The target was a polymerase nucleotidyl transferase domain-containing protein from an unclassified Magnetospirillum. Its binding site comprised a largely hydrophobic helical face, neighbouring strands bearing acidic side chains, and the surrounding loops.

Target sequence: MAKLDDVLAVLRAHADELRARGVLHAGVFGSVARGEDTGESDVDVAVEFDPAHPVGLFQFVAIERTISDLLGSPVDMIELHEMSRPRFRQAVERDRVDAF

Starting design, a minibinder of 91 residues: SIYEKFAKAKIVKREPASSNGRPPSVVFVAGGQRFRLMHRWRGDRLRVVIRDANTGKEVLRKSILSERKIDLLLEALENPDGLSILYLILQ

The predicted pose of the binder on its target:
């Protein structure tokens, strides 16, 4: 099974747990989403948090760590509303594949 | 761990960019040791390199993608005691 499909399946299987922690939506982008990962690449994950329940830095890192543990791979997590870098935003939107 | 050492980091010196194009850096003390932190953009990631300030040996290298982590790091560099969050950002 391709790494992208594996990652999406894990995120979907744990969607209720992630939603309970404030993650409304999650998707994969970057080299894994493009099918260009080397097997050693970090998994790039874009999330959307519930705006009614703000997530602080400690909670952000804890959620990132949880996803990394679930995937068995290092994860770079970003917020979907993190749009101050227009070329980065465009690359994320171009590549993103939603899990939930 | 080195991250636990960084939890009590204190900036003691700011080094401006050199005329030879070297980027600016900060020197901080943590656990009785001196370190030098440099950062620069590499594509969409902020590359952070920490070296032992006495020996020059690389201690840690990280590329940060999260805008939240980048903004917090850059803000922390403006405060002598602000680097206490390094253990969360650079893990």

All structures and outcomes described here were computed by prediction, and none was measured in an experiment.

In the starting model, binder Leu72, Ile85 and Leu88 gathered around target Leu57, with Leu88 also reaching Phe58 and Val61. Binder Ser66, Arg68 and Lys69 lay against target Phe60. Salt bridges joined binder Arg68 to target Glu79, binder Lys69 to target Glu64, and binder Arg45 to target Asp44 and Asp76. Binder Asp44 and Leu65 both touched target Phe88 and hydrogen-bonded through their backbones to target Arg85. Each round introduced substitutions into the best design so far, termed the reference, which was initially the starting design.

In round 1, the sequence containing R45N, S66K and L88W was predicted to bind the target far more loosely than the reference. It could not be placed reliably, so only the former contacts were informative. Asparagine at binder strand position 45 lacked the charge that had paired with target Asp44 and Asp76. Lysine at loop position 66 put a long cation beside target Phe60, and tryptophan in the third helix may have been too bulky for the space by target Leu57, Phe58 and Val61. Their effects could not be separated.

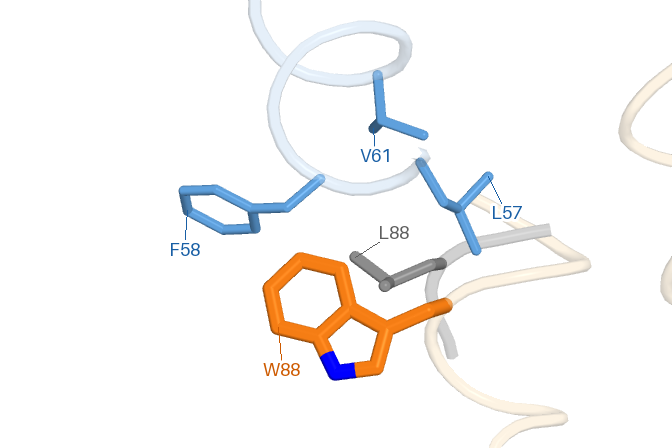
Binder L88W, overlaid on the reference pose beside target Leu57, Phe58 and Val61, with the old side chain in gray, the new one in orange and target residues in blue. Dashes in these pictures mark polar contacts in a single prediction; a bond that most other predictions lack is treated as absent in the text.

In round 2, the predicted affinity of the K69H, I89R variant sank far below that of the reference. Again the binding mode was uncertain. Lys69, in the binder's second helix, had rested on target Phe60 while pairing with Glu64, a role that the shorter, mostly neutral histidine would be expected to fill poorly. Binder Ile89 had only grazed target Leu57, but arginine there brought a charge close to a hydrophobic patch.

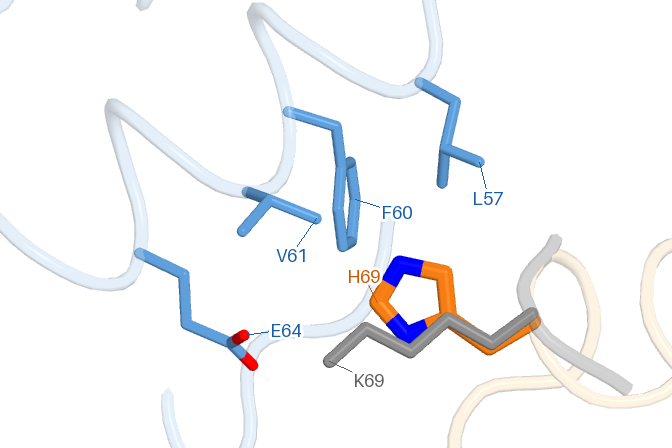
Binder K69H, overlaid on the reference pose, with target Leu57, Phe60, Val61 and Glu64.

When D44E and E67D were put into the binder in round 3, predicted affinity held about level. The longer Glu44 kept the binder loop's contacts with target Arg85 and Phe88 and added a salt bridge to Arg85. In the second helix, Glu67 had hydrogen-bonded to target Ser84, whereas Asp67 bonded to that residue's backbone and also paired with Arg85. The added charge pairs brought no evident benefit, perhaps because solvent competes well for such groups, and the reference was retained.

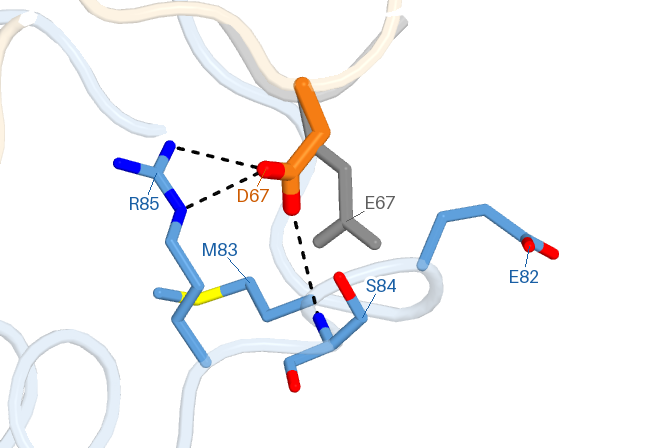
Binder E67D with target Glu82, Met83, Ser84 and Arg85.

In round 4, modelled binding after E67V, R68H and I89R moved sharply downward. No dependable arrangement of the complex emerged. Binder Arg68, in the second helix, had combined a hydrogen bond to the backbone of target Val55, packing against Phe60 and a salt bridge to Glu79, and histidine probably lacked the reach and charge to do the same. Valine could not reproduce the side-chain hydrogen bond of binder Glu67, and I89R again placed a charge near target Leu57.

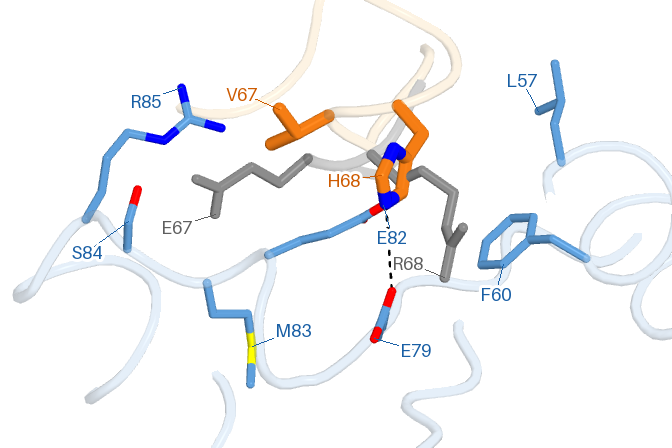
Binder R68H and E67V with target Leu57, Phe60, Glu79, Glu82, Ser84 and Arg85.

In round 5, D44E and R45L likely made the design a looser binder than the reference. Binder Glu44 preserved the backbone bond to target Arg85 and the contact with Phe88. Leu45, however, made no lasting contact where arginine had bridged to target Asp44 and Asp76, and binder Ser66 left target Phe60. Since D44E had been tolerated in round 3, the missing positive charge was the more plausible cause.

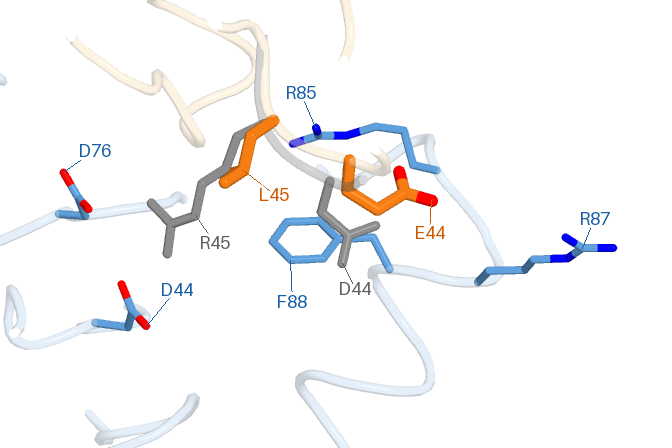
Binder D44E and R45L with target Asp44, Asp76, Arg85, Arg87 and Phe88.

The R68G, Q91E variant of round 6 was computed to be a much weaker binder than the reference. Glycine gave up all that binder Arg68 had done at target Val55, Phe60 and Glu79, and may also have destabilised its helix. At the binder's C-terminus, Glu91 just brushed target Arg65, where glutamine had made no consistent contact. Binder Glu67 gained packing, a hydrogen bond and a salt bridge with target Arg85, but these evidently did not compensate.

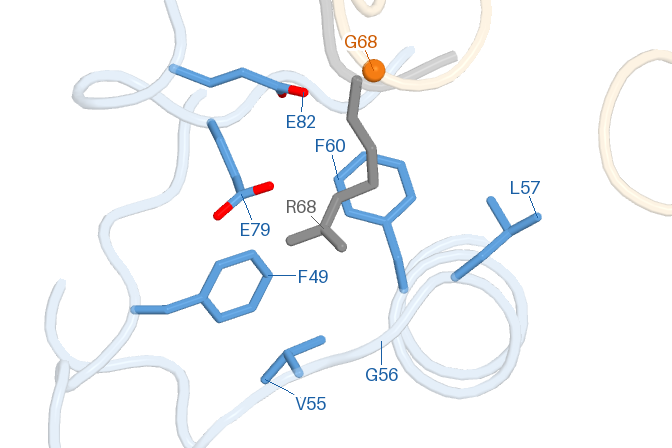
Binder R68G with target Val55, Gly56, Leu57, Phe60 and Glu79.

In round 7, the sequence containing R68K and L72V was predicted to bind about as tightly as the reference. Binder Lys68 reproduced the arginine's interactions with target Val55, Phe60 and Glu79, suggesting that a long aliphatic stem ending in a positive charge was the relevant feature. One helical turn further on, the smaller Val72 still met target Leu57. Neither substitution was carried forward.

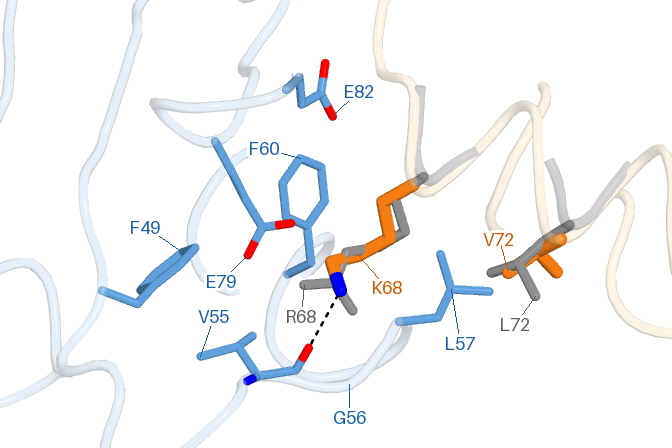
Binder R68K and L72V with target Val55, Leu57, Phe60 and Glu79.

In round 8, the affinity of the D44E, R68A, L72P variant probably fell far beneath that of the reference. The prediction did not settle on a trustworthy pose. Alanine at binder position 68 was too short to span target Phe60 and Glu79, and proline in place of Leu72, which had touched target Leu57, would be expected to distort the second helix. The conservative loop substitution D44E seemed the least likely contributor.

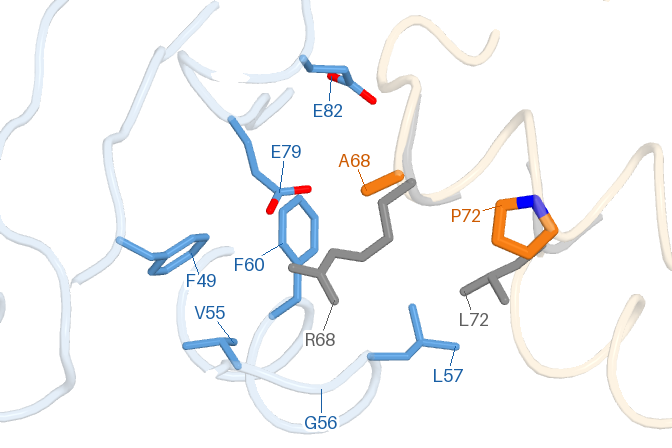
Binder R68A and L72P, overlaid on the reference pose, with target Val55, Leu57, Phe60 and Glu79.

With D44Y, R68Y and L88R introduced in round 9, predicted affinity dropped steeply. Binder Tyr44 kept the earlier contacts and additionally touched target Arg87. Binder Tyr68 lay against target Gly56, Leu57 and Phe60 and bonded to the Leu57 backbone, but the Val55 bond and Glu79 salt bridge were gone. Binder Arg88 lost target Val61 and held a charge against Leu57 and Phe58, while binder Ile89 moved against Leu57. The added packing apparently did not offset poorer charge complementarity.

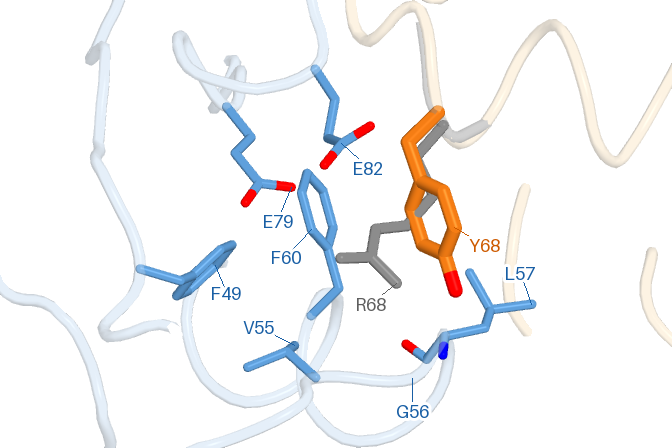
Binder R68Y with target Val55, Gly56, Leu57, Phe60 and Glu79.

In round 10, modelled binding after R47E, V49I and Y87R moved upward. Binder positions 47 and 49, in the fourth strand, and 87, in the third helix, made no persistent target contact before or after, and binder Leu88 even lost its contact with target Val61. The contacts therefore did not explain the gain, although an effect on the binder's own fold or surface charge was possible. This variant became the reference.

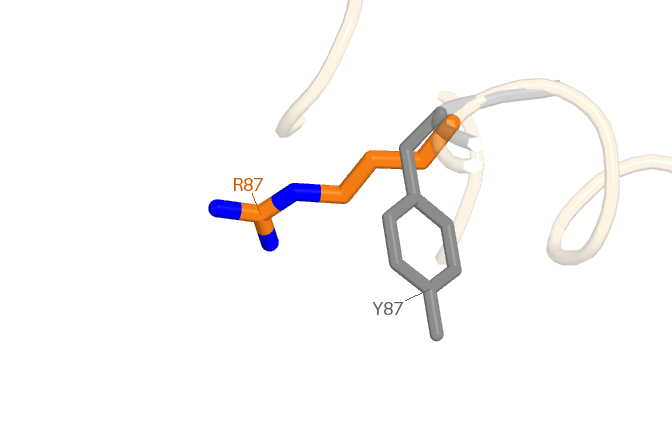
Binder Y87R, with no target residue near enough to be drawn.

In round 11, E67A and L72V likely made the design a tighter binder than the new reference. Glu67 had touched and hydrogen-bonded to target Ser84, whereas Ala67 sat against target Glu82 and bonded to it through the binder backbone. Val72 maintained contact with target Leu57. Elsewhere, binder Arg68 gained a hydrogen bond to the backbone of target Gly56, and binder Leu88 regained target Val61 and formed a backbone bond to target Arg65. The smaller side chains may have let the helices seat more closely, though neither was tested alone. Both were carried forward in the next reference.

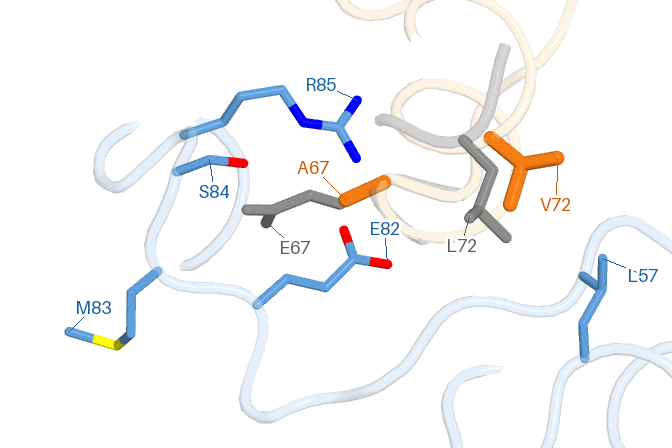
Binder E67A and L72V with target Leu57, Glu82, Ser84 and Arg85.

The D44S, R45N, S66L variant of round 12 was predicted to be a far weaker binder than the reference. Its position on the target was unresolved. As in round 1, it lacked the binder arginine that paired with target Asp44 and Asp76 and carried a larger residue at position 66, which may have crowded target Phe60. Serine could in principle have kept the backbone bond from binder position 44 to target Arg85, but offered less surface to Phe88.

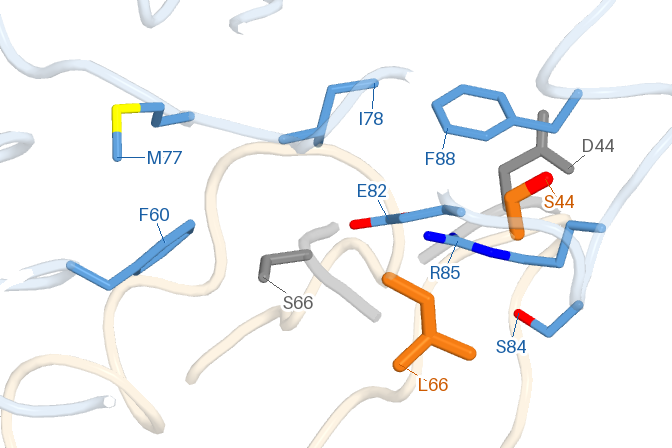
Binder S66L and D44S, overlaid on the reference pose, with target Phe60, Ile78, Arg85 and Phe88.

In round 13, the sequence containing D44M, A67V and Q91Y was computed to bind much more loosely than the reference. Binder Met44 and Val67 retained their predecessors' contacts, and each also packed against target Arg85. Binder Tyr91 leaned on target Arg65, which glutamine had scarcely reached. These contacts did not account for the decline, and more hydrophobic bulk along the polar rim was evidently not sufficient for a gain.

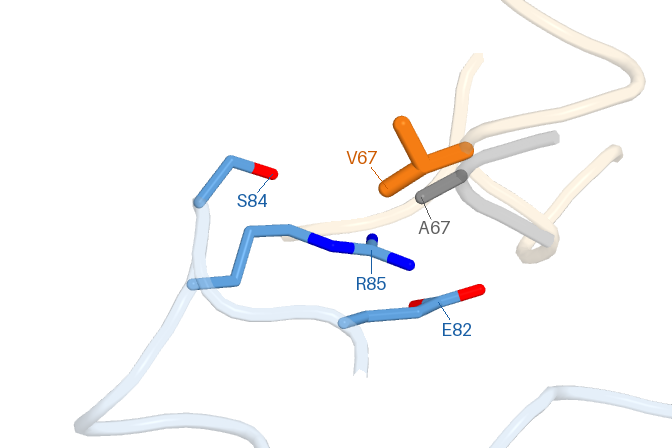
Binder A67V with target Glu82, Ser84 and Arg85.

In round 14, the predicted affinity of the H39M, V72L variant sank well below that of the reference, a large decline. Binder position 39, in the third strand, stayed clear of the target with either residue. The restored Leu72 still touched target Leu57, but binder Arg68 lost its contacts with target Gly56 and Leu57, and binder Leu88 lost Val61. This partly reversed the changes of round 11 and suggested that valine allowed a closer fit. However, L72V had brought no gain alongside R68K in round 7, and H39M could have acted through the fold.

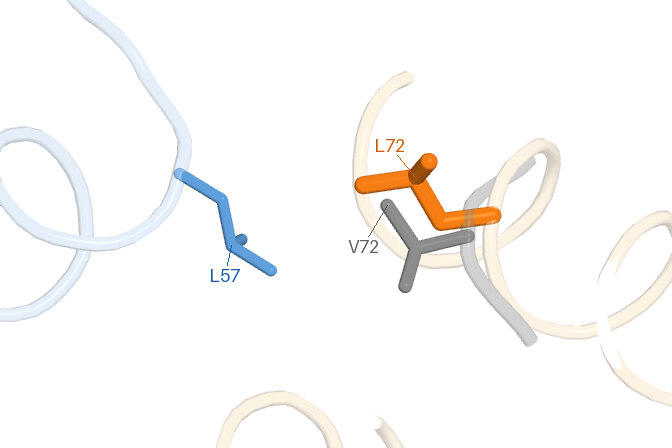
Binder V72L with target Leu57.

When R45E and R68M were put into the binder in round 15, predicted affinity fell sharply. No credible pose was obtained. Binder Glu45 would have faced like charges at target Asp44 and Asp76. Methionine at binder position 68 might have preserved packing on target Leu57 and Phe60, but could replace neither the Glu79 salt bridge nor the hydrogen bonds to the Val55 and Gly56 backbone.

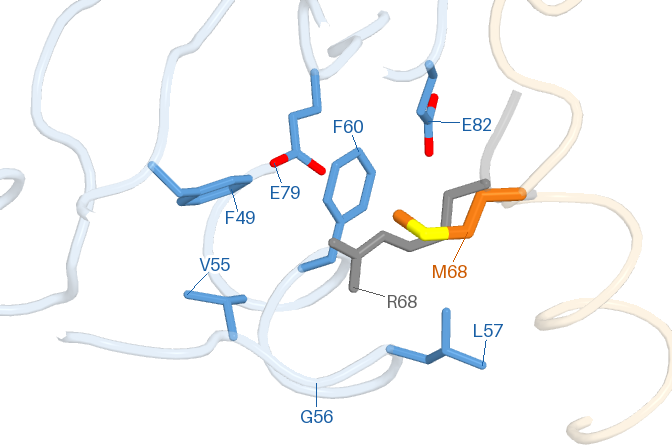
Binder R68M with target Val55, Gly56, Leu57, Phe60 and Glu79.

In round 16, modelled binding after E4A, W41L and L65T moved downward. Binder positions 4, in the first helix, and 41, in the third strand, had no stable target contact in either design. In the binder loop, Thr65 kept the contacts with target Ile78, Phe88 and Arg85 and added a hydrogen bond to Asp76, but no longer reached Phe29. Lost hydrophobic packing was a plausible cause, although removing the tryptophan might also have disturbed the binder.

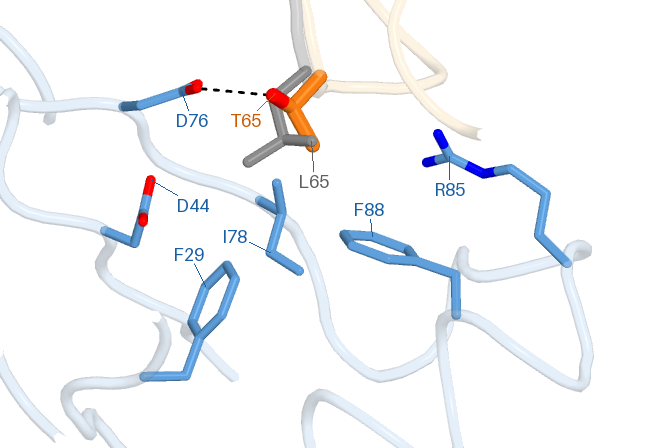
Binder L65T with target Phe29, Asp76, Ile78, Arg85 and Phe88.

The best design overall was that of round 11, carrying R47E, V49I, E67A, L72V and Y87R. It was predicted to bind far better than the starting design, and its interface was modelled with confidence.

Final sequence: SIYEKFAKAKIVKREPASSNGRPPSVVFVAGGQRFRLMHRWRGDRLEVIIRDANTGKEVLRKSILSARKIDVLLEALENPDGLSILRLILQ

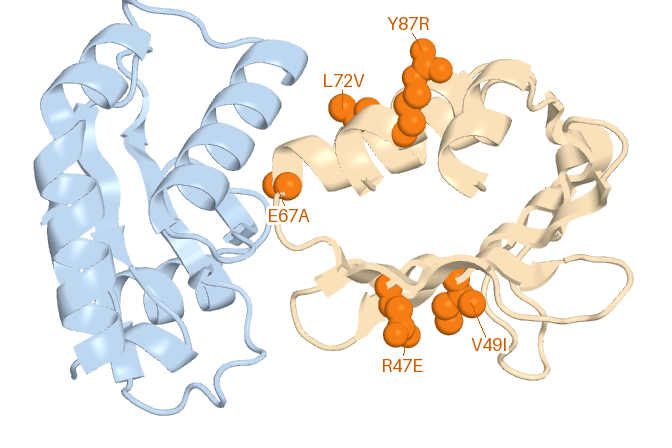
The whole final complex, with the target in pale blue, the binder in pale orange and side chains that differ from the start as orange spheres.

Taken together, the predictions favoured a binder that met the target's acidic residues with long cations and its hydrophobic face with aliphatic side chains, although no substitution was tested singly. The preferred residues were arginine at binder position 45 for target Asp44 and Asp76, arginine or possibly lysine at 68 for Phe60, Glu79 and the Val55 backbone, and lysine at 69 for Phe60 and Glu64. Binder Val72, Ile85, Leu88 and Ile89 covered target Leu57, and binder Leu65 packed against Phe29, Ile78 and Phe88. Small residues appeared to suit binder positions 66 and 67, while aspartate or glutamate served at 44. The predictions disfavoured variants that removed the positive charges, placed charge or a large ring at binder position 88 or charge at 89, put proline in the second helix, or added bulk around the rim, even where new contacts formed.